The target, a bacterial ferrous iron transporter FeoA-like domain-containing protein: MMPLTSVNPGKEVTLIDIYGGRGIRSKLYSMGLIPGVRLTVLGTRGGPILIAVNDTRLALGFGMAKRIMVE

The starting binder, an antibody Fv: VH: QVQLVQSGAEVKKPGSSVKVSCKASGGELIFDDFSWVRQAPGQGLEYLGWIFLAPGSTKYNEKFKGRVTITADKSTSTAYMELSSLRSEDTAVYYCARGDDDSDPGITFDYWGQGTMVTVSS VL: DVVMTQSPLSLPVTLGQPASISCRSSQSLLLFGGDNYLYWFQQRPGQSPRRLIYKGSNRASGVPDRFSGSGSGTDFTLKISRVEAEDVGVYYCMQSLMNPLTFGQGTKLEIK

A model of the two together, with the target as the first chain:
């Protein structure tokens, strides 16, 4: 289990857990980022991480992405 | 209600290292993140890096790569910042900071420690 | 690095008058989805910094309503509607979108 911020671009991973309080969990859940979901890291520009989830592309700020644990 | 308490002031010689601690108390501490920022006398703020305690993940300002190491002890909710190969321009107040607001899940710097003066002189 | 440029760097103000501080970033801080990763901090003399505004326009808890943030993308403004004596200090903008996190040079607010 590793943070999303450590995943190399092109890799597909499964969201395992979100490290944070109820506010951050609720916010990420509303974006479709829930335990069990498959996501692909598309890239980074030294800050935000671009991912693909269920045919939708999302850009996550580093503060959110560091809290997403994957494998 | 979160409090960040830092270790005391240090006087160091050039070429040596310093390790500053930051202990969090109050509030819910299980998912603490700590950032380090410094301020040279009469100057502005400069970011060093952060650590997210739960997984132990870190990110650094590359200006300091090879010289700064940020670590933590989850059992005591304490973060550490070590700066090596000290130079006179590293003389500064070193602050730790963290976020505690779920409505803003980024790095927010809601709470700041009292600061630790590090003086580098011959 | 994202360069954060504040204006003015020195701001003498008469008590009770408004004050305005500009912050410009070298690249957009607006992430898709509408959040601006721009923050304002106050540092009173001899004290640690204190957060005033998060994500461009949101006032932090305990911050008086005479403080407001506005702007988006690359141009941001901190306003104080009526300056009080306790507002003396240095004000910093900061971006948290790109590593390393970077601060503006600071704006020193003084009562003239």
């Amino acid at each position: 289990m590793m943070p999303l911020t450590s995943v190399n671009p092109g890799k597909e991973v499964t969201l395992i857990d979100i490290y944070g309080g109820r506010g951050i969990r609720s916010k990420l859940y509303s974006m479709g980022l829930i335990p069990g979901v498959r996501l692909t890291v598309l890239g980074t520009r030294g800050g935000p991480i671009l991912i693909a989830v269920n045919d939708t592309r999302l850009a996550l700020g580093f503060g959110m992405a560091k809290r997403i644990m994957v494998e | 209600q979160v409090q960040l308490v830092q270790s005391g002031a240090e006087v160091k010689k050039p070429g040596s290292s310093v390790k500053v601690s930051c202990k969090a108390s109050g509030g819910e501490l299980i998912f603490d993140d700590f950032s380090w920022v410094r301020q040279a006398p009469g100057q502005g703020l400069e970011y060093l890096g952060w650590i997210f305690l739960a997984p132990g993940s870190t990110k650094y300002n590359e200006k300091f790569k090879g010289r700064v190491t940020i670590t933590a002890d989850k059992s005591t909710s304490t973060a550490y910042m070590e700066l090596s190969s000290l130079r006179s321009e590293d003389t500064a107040v070193y602050y730790c900071a963290r976020g505690d607001d779920d409505s803003d899940p980024g790095i927010t710097f809601d709470y700041w420690g009292q600061g630790t003066m590090v003086t580098v002189s011959s | 690095d994202v360069v954060m440029t504040q204006s003015p760097l020195s701001l003498p103000v008469t008590l009770g008058q408004p004050a305005s501080i500009s912050c410009r970033s070298s690249q957009s801080l607006l992430l898709f989805g509408g959040d601006n990763y721009l923050y304002w901090f106050q540092q009173r003399p001899g004290q640690s910094p204190r957060r005033l505004i998060y994500k461009g326009s949101n006032r932090a808890s305990g911050v008086p309503d005479r403080f407001s943030g506005s702007g988006s993308g690359t141009d941001f403004t901190l306003k104080i509607s009526r300056v009080e004596a306790e507002d003396v200090g240095v004000y910093y903008c900061m971006q948290s979108l790109m590593n390393p996190l970077t601060f503006g040079q600071g704006t020193k607010l003084e009562i003239k």

The site includes target Tyr19 and a glycine-rich turn leading into a helix at Arg22, a loop bearing Gly46 and Pro48, a strand at Ala59, and a helix presenting Phe62, Lys66 and Arg67. Numbering is sequential along each chain, not by an antibody scheme. Nothing here is measured in a lab: structures and outcomes are both computer predictions. Each variant is built on the incumbent, the best design so far.

## Variant 1

Q: Heavy-chain Phe31 rests on target Tyr19 and Gly20, while light-chain Phe32 has no lasting contact. True or false: heavy-chain F31Y with light-chain F32N would boost affinity.

A: True, predicted affinity goes up, and this becomes the incumbent. Tyr31 keeps the same partners, and Asn32 hydrogen-bonds to the backbone of target Ala59. That bond may help, but neither mutation is tested alone.

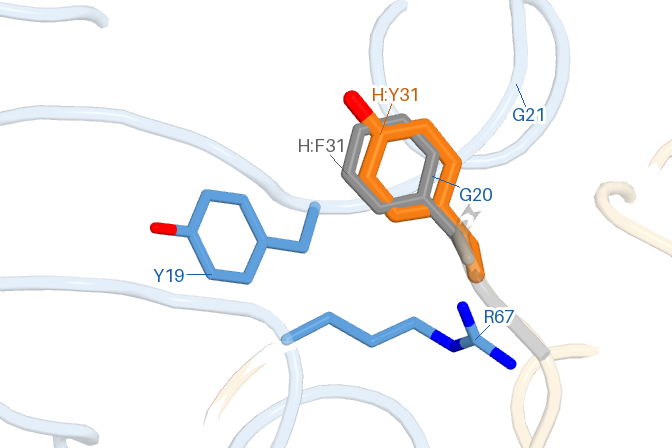
Heavy-chain F31Y, old side chain gray and new orange, with target Tyr19, Gly20 and Arg67 in blue. These views use one predicted model apiece and draw its polar contacts as dashes; only those that persist from model to model count as bonds in the text.

## Variant 2

Q: Heavy-chain Pro105 touches target Ile24 and Met64, while light-chain Lys55 has no stable partner in the incumbent. Would heavy-chain P105S with light-chain K55Q disrupt binding?

A: No, predicted binding looks undisturbed, and the incumbent stays. Neither new residue holds a contact, but gains elsewhere, including heavy-chain Asp104 against target Lys27, may compensate.

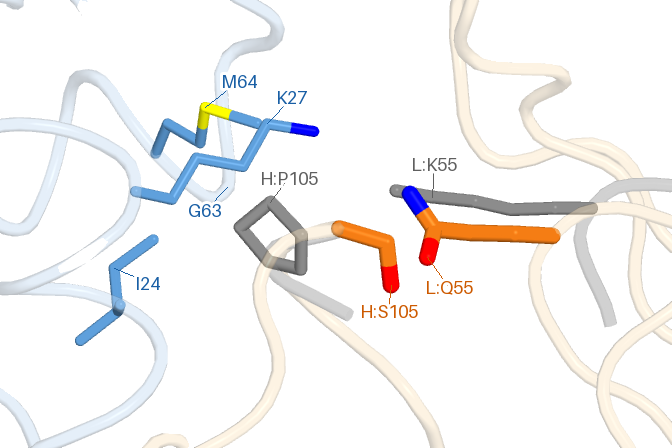
Heavy-chain P105S and light-chain K55Q, with target Ile24, Lys27 and Met64.

## Variant 3

Q: Heavy-chain Asp33 forms a salt bridge with target Lys66, heavy-chain Phe52 and Pro55 meet target Tyr19, and light-chain Asn32 bonds to target Ala59. What would you expect from heavy-chain D33Y, F52W and P55Y with light-chain N32V?

A: Probably much weaker binding. No reliable pose emerges, so crowding by three larger aromatics is only a guess.

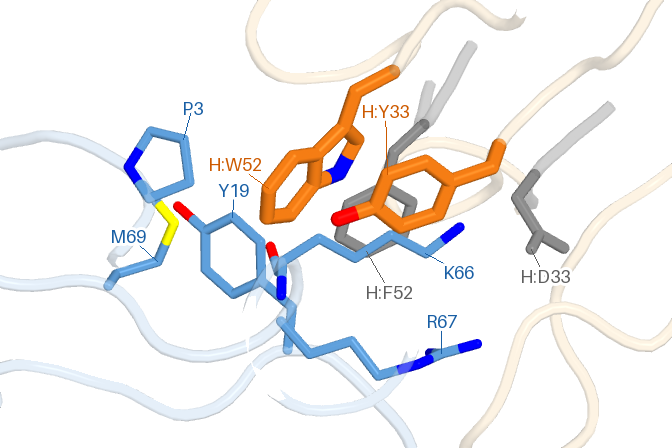
Heavy-chain F52W and D33Y, with target Tyr19, Lys66 and Arg67.

## Variant 4

Q: Heavy-chain Asp102 bonds to the target backbone at Gly21 and Ile24, and neighboring Ser103 grazes target Gly23 and Lys27. True or false: heavy-chain D102L and S103Q would boost affinity.

A: False; predicted affinity goes down. Leu102 only brushes the turn, and Gln103 finds no partner. Exposed backbone at the start of a helix likely suits aspartate better than a nonpolar leucine.

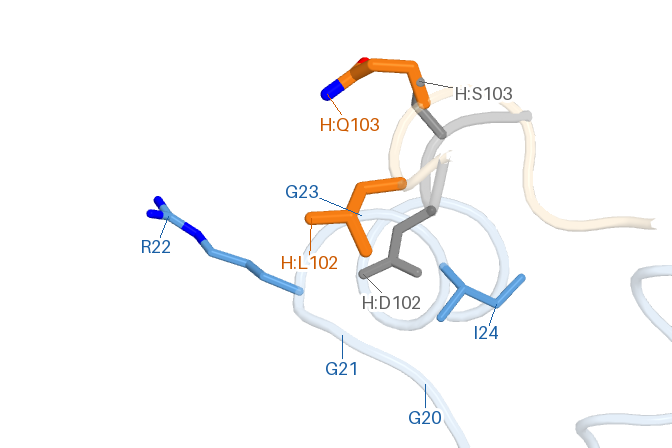
Heavy-chain D102L and S103Q, with target Gly20 through Ile24.

## Variant 5

Q: Heavy-chain Trp50 lies against target Phe62 and Lys66, and light-chain Asn32 bonds to target Ala59. Would heavy-chain W50Y with light-chain N32M disrupt binding?

A: Yes, modelled binding weakens. Tyr50 keeps both partners, while Met32 touches target Leu58 and Ala59 without the hydrogen bond. Either the lost bond or the smaller ring could be responsible.

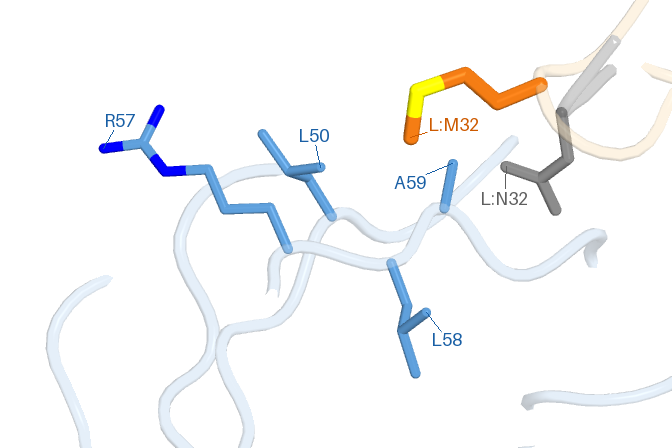
Light-chain N32M, with target Leu58 and Ala59.

## Variant 6

Q: Heavy-chain Tyr31, Asp33 and Asp102 engage target Tyr19, Lys66 and Gly21 respectively, and light-chain Asn32 engages target Ala59. What should heavy-chain Y31S, D33T and D102N with light-chain N32D do to binding?

A: They are predicted to weaken it greatly, leaving no dependable pose. Losing a ring and two negative charges beside a basic site may contribute, though the effects cannot be separated.

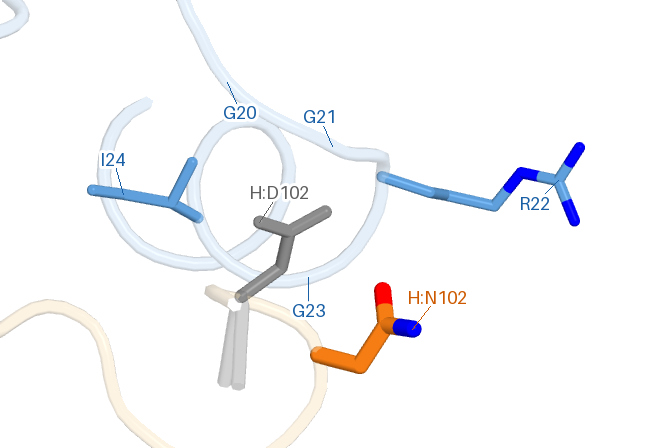
Heavy-chain D102N, with target Gly20 through Ile24.

## Variant 7

Q: Heavy-chain Trp50 and Lys59 both touch target Phe62, and the tryptophan also meets target Lys66. True or false: heavy-chain W50Q and K59N would boost affinity.

A: False; computed affinity stays level, and neither is kept. Gln50 hydrogen-bonds to target Lys66, and Asn59 still reaches target Phe62. The new bond may offset the lost ring and some lost heavy-chain Asp102 contacts.

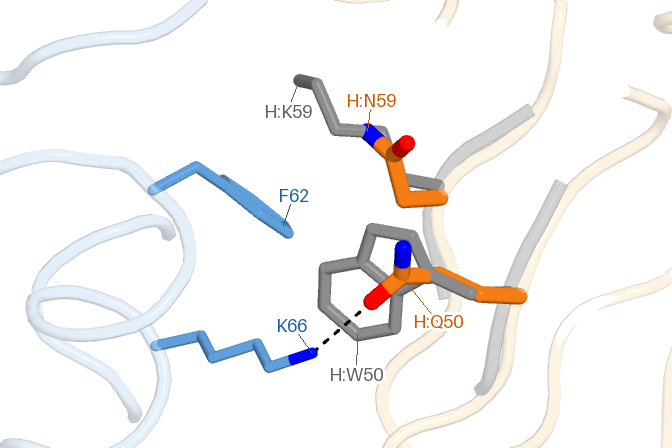
Heavy-chain W50Q and K59N, with target Phe62 and Lys66.

## Variant 8

Q: Heavy-chain Tyr31 covers target Tyr19 and Gly20, while light-chain Asn99 skims target Gly46. Would heavy-chain Y31M with light-chain N99H disrupt binding?

A: Yes, predicted binding suffers. Met31 and His99 make backbone hydrogen bonds to target Arg67 and Gly46 respectively, but these apparently fail to replace the aromatic packing.

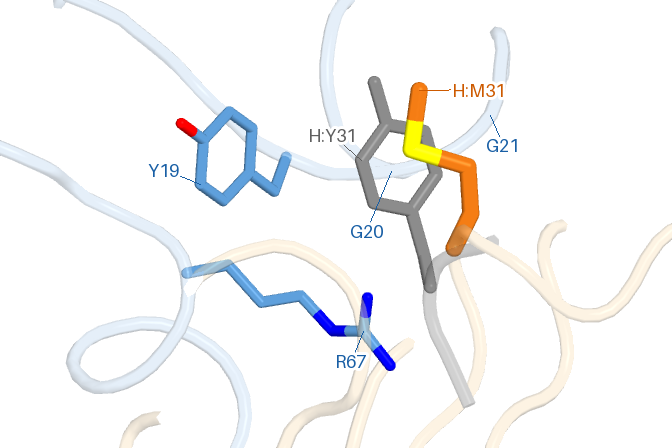
Heavy-chain Y31M, with target Tyr19, Gly20 and Arg67.

## Variant 9

Q: Light-chain Leu31 and Leu97 press on target Pro48, light-chain Lys55 is unengaged, and heavy-chain Trp50 meets target Phe62 and Lys66. How would you expect binding to respond to heavy-chain W50M with light-chain L31S, K55A and L97T?

A: The prediction is a steep drop. The binder cannot be placed with confidence, but small polar replacements for both leucines plausibly strip hydrophobic cover from target Pro48.

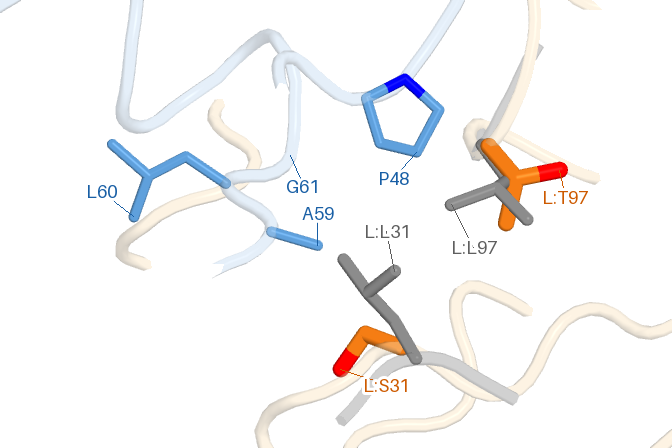
Light-chain L31S and L97T, laid onto the incumbent's pose, with target Pro48 and Ala59.

## Variant 10

Q: Heavy-chain Ala54 sits against target Tyr19, and heavy-chain Lys59 against target Phe62. True or false: heavy-chain A54F and K59L would boost affinity.

A: False; predicted affinity falls sharply, with no trustworthy pose. Phenylalanine may be too large for the alanine's space, although K59L could share the blame.

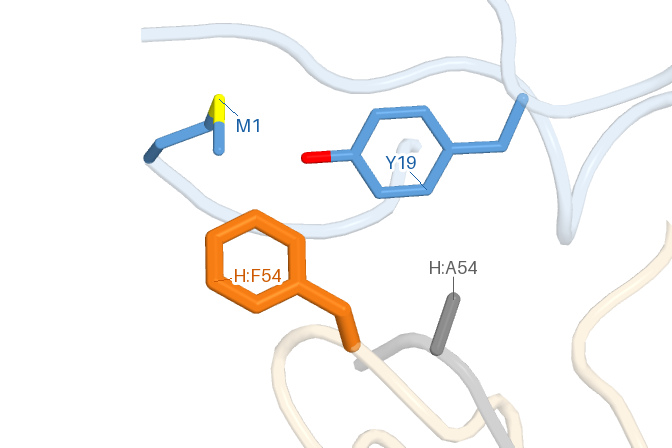
Heavy-chain A54F, with target Met1 and Tyr19.

## Variant 11

Q: Heavy-chain Tyr31 and Trp50 contact target Tyr19 and Phe62 respectively, while light-chain Asn32 and Leu97 contact target Ala59 and Pro48. Would heavy-chain Y31D and W50L with light-chain N32F and L97V disrupt binding?

A: Yes, modelled binding is severely disrupted, and the pose is unresolved. Shrinking three packing residues at once may remove too much contact surface.

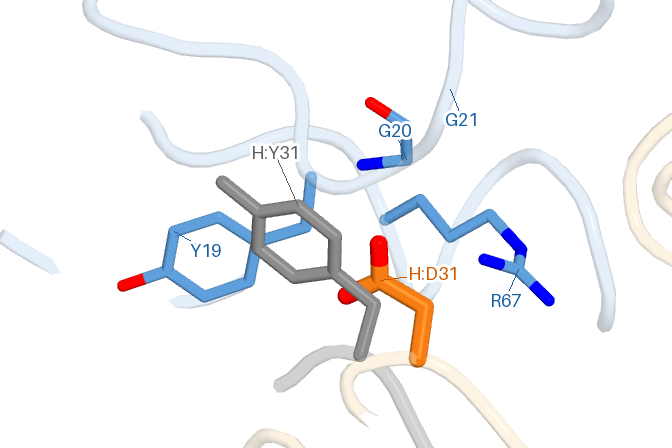
Heavy-chain Y31D, with target Tyr19, Gly20 and Arg67.

## Variant 12

Q: Light-chain Asn32 bonds to target Ala59, and light-chain Asn99 hardly reaches target Gly46. What, if anything, would light-chain N32W and N99L do to binding?

A: Probably nothing, by the prediction, so the incumbent stands. Trp32 rests on target Ala59 without bonding, while Leu99 gains a backbone bond to target Gly46 and contact with target Phe62. Loss and gain may cancel.

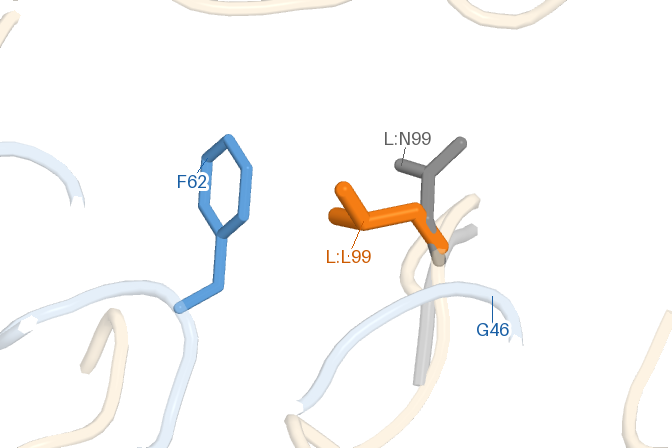
Light-chain N99L, with target Gly46 and Phe62.

## Variant 13

Q: Heavy-chain Ala54 and Lys59 adjoin target Tyr19 and Phe62 respectively. True or false: heavy-chain A54E and K59M would boost affinity.

A: False; computed affinity plunges, and no convincing pose remains. As in variant 10, position 54 may lack room, but both variants also put a hydrophobic residue at 59.

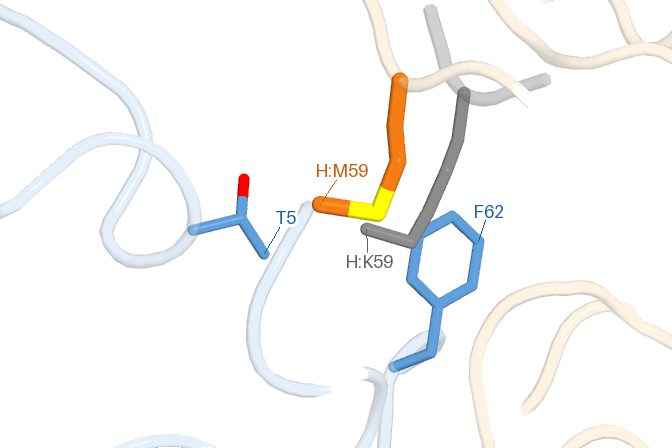
Heavy-chain K59M, with target Thr5 and Phe62.

## Variant 14

Q: Heavy-chain Asp33 pairs with target Lys66, and heavy-chain Lys59 touches target Phe62. Light-chain Leu97 meets target Pro48, and light-chain Asn99 grazes target Gly46. Would heavy-chain D33T and K59N with light-chain L97H and N99L disrupt binding?

A: No, predicted binding is greatly enhanced, and all four enter the incumbent. Thr33 hydrogen-bonds to target Lys66, Asn59 disengages, and His97 lies against target Pro48. Leu99 bonds through its backbone to target Gly46 and meets target Phe62. A better fit around that loop may help, but K59N and N99L each appear in a neutral variant, so the contacts do not fully explain the gain.

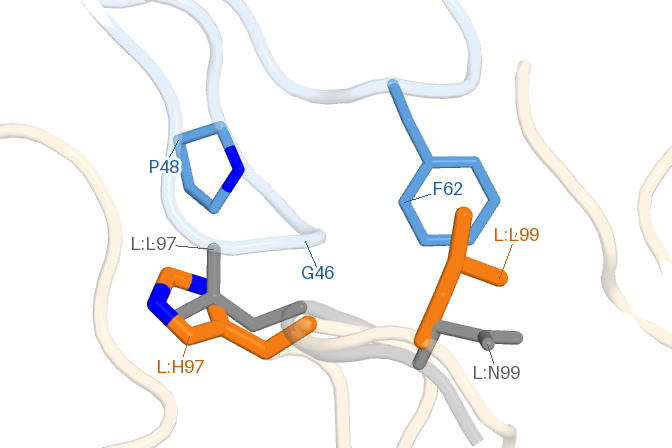
Light-chain L97H and N99L, with target Gly46, Pro48 and Phe62.

## Variant 15

Q: Heavy-chain Pro105 touches target Ile24, and light-chain Met98 touches target Gly46. What would you expect heavy-chain P105N with light-chain M98F to do to binding?

A: Little change is expected, and neither is kept. Asn105 bonds to the target backbone at Gly63 and Met64. Phe98 reaches target Pro48 as light-chain Leu31 leaves it, suggesting an even trade.

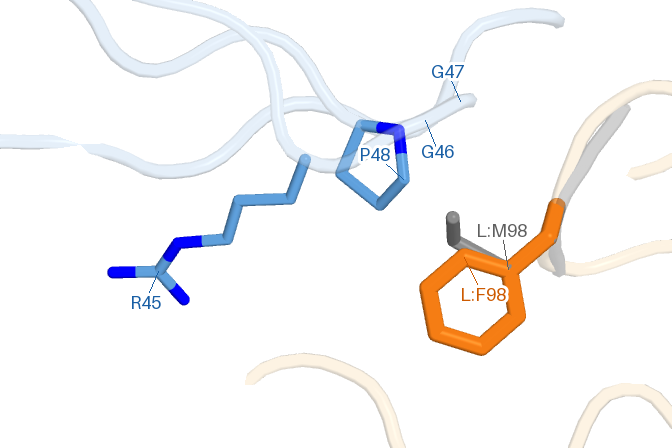
Light-chain M98F, with target Gly46 and Pro48.

## What the target wants

The best design is variant 14, predicted to bind far better than the start, with moderate confidence in its interface. It carries heavy-chain F31Y, D33T and K59N and light-chain F32N, L97H and N99L.

Its sequence: VH: QVQLVQSGAEVKKPGSSVKVSCKASGGELIYDTFSWVRQAPGQGLEYLGWIFLAPGSTNYNEKFKGRVTITADKSTSTAYMELSSLRSEDTAVYYCARGDDDSDPGITFDYWGQGTMVTVSS VL: DVVMTQSPLSLPVTLGQPASISCRSSQSLLLNGGDNYLYWFQQRPGQSPRRLIYKGSNRASGVPDRFSGSGSGTDFTLKISRVEAEDVGVYYCMQSHMLPLTFGQGTKLEIK

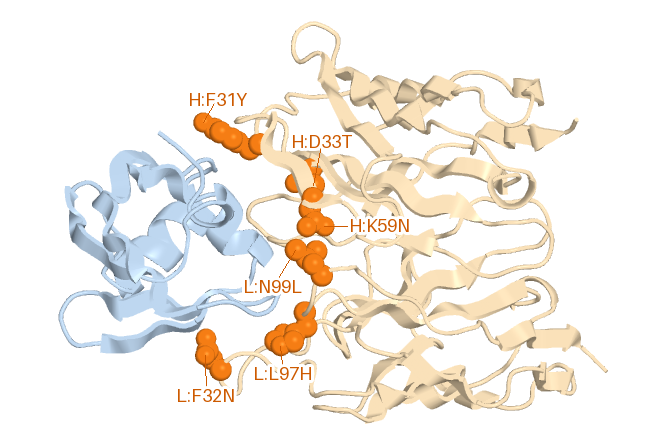
The final complex, target pale blue and binder pale orange, with side chains that differ from the start as orange spheres.

Because every variant combines mutations, preferences at single positions are inferences. On the heavy chain, the predictions favor aromatics at 31 and 52 and compact Ala54 and Pro55 around target Tyr19. Target Lys66 suits a small hydrogen-bonding residue at heavy-chain 33, with heavy-chain Trp50 alongside, while heavy-chain Asp100 supplies salt bridges to target Lys66 and Arg67. The target backbone from Gly21 to Gly23 favors an acceptor such as heavy-chain Asp102.

On the light chain, the predictions favor substantial side chains such as Leu31 and His97 against target Pro48, polar Asn32 at the backbone of target Ala59, and hydrophobic Leu99 beside target Phe62. Heavy-chain 105 and light-chain 55 and 98 appear more forgiving.

They disfavor losing the ring at heavy-chain 31, a nonpolar residue at heavy-chain 102, enlarging heavy-chain 54 while making 59 hydrophobic, and shrinking the light-chain residues that cover target Pro48.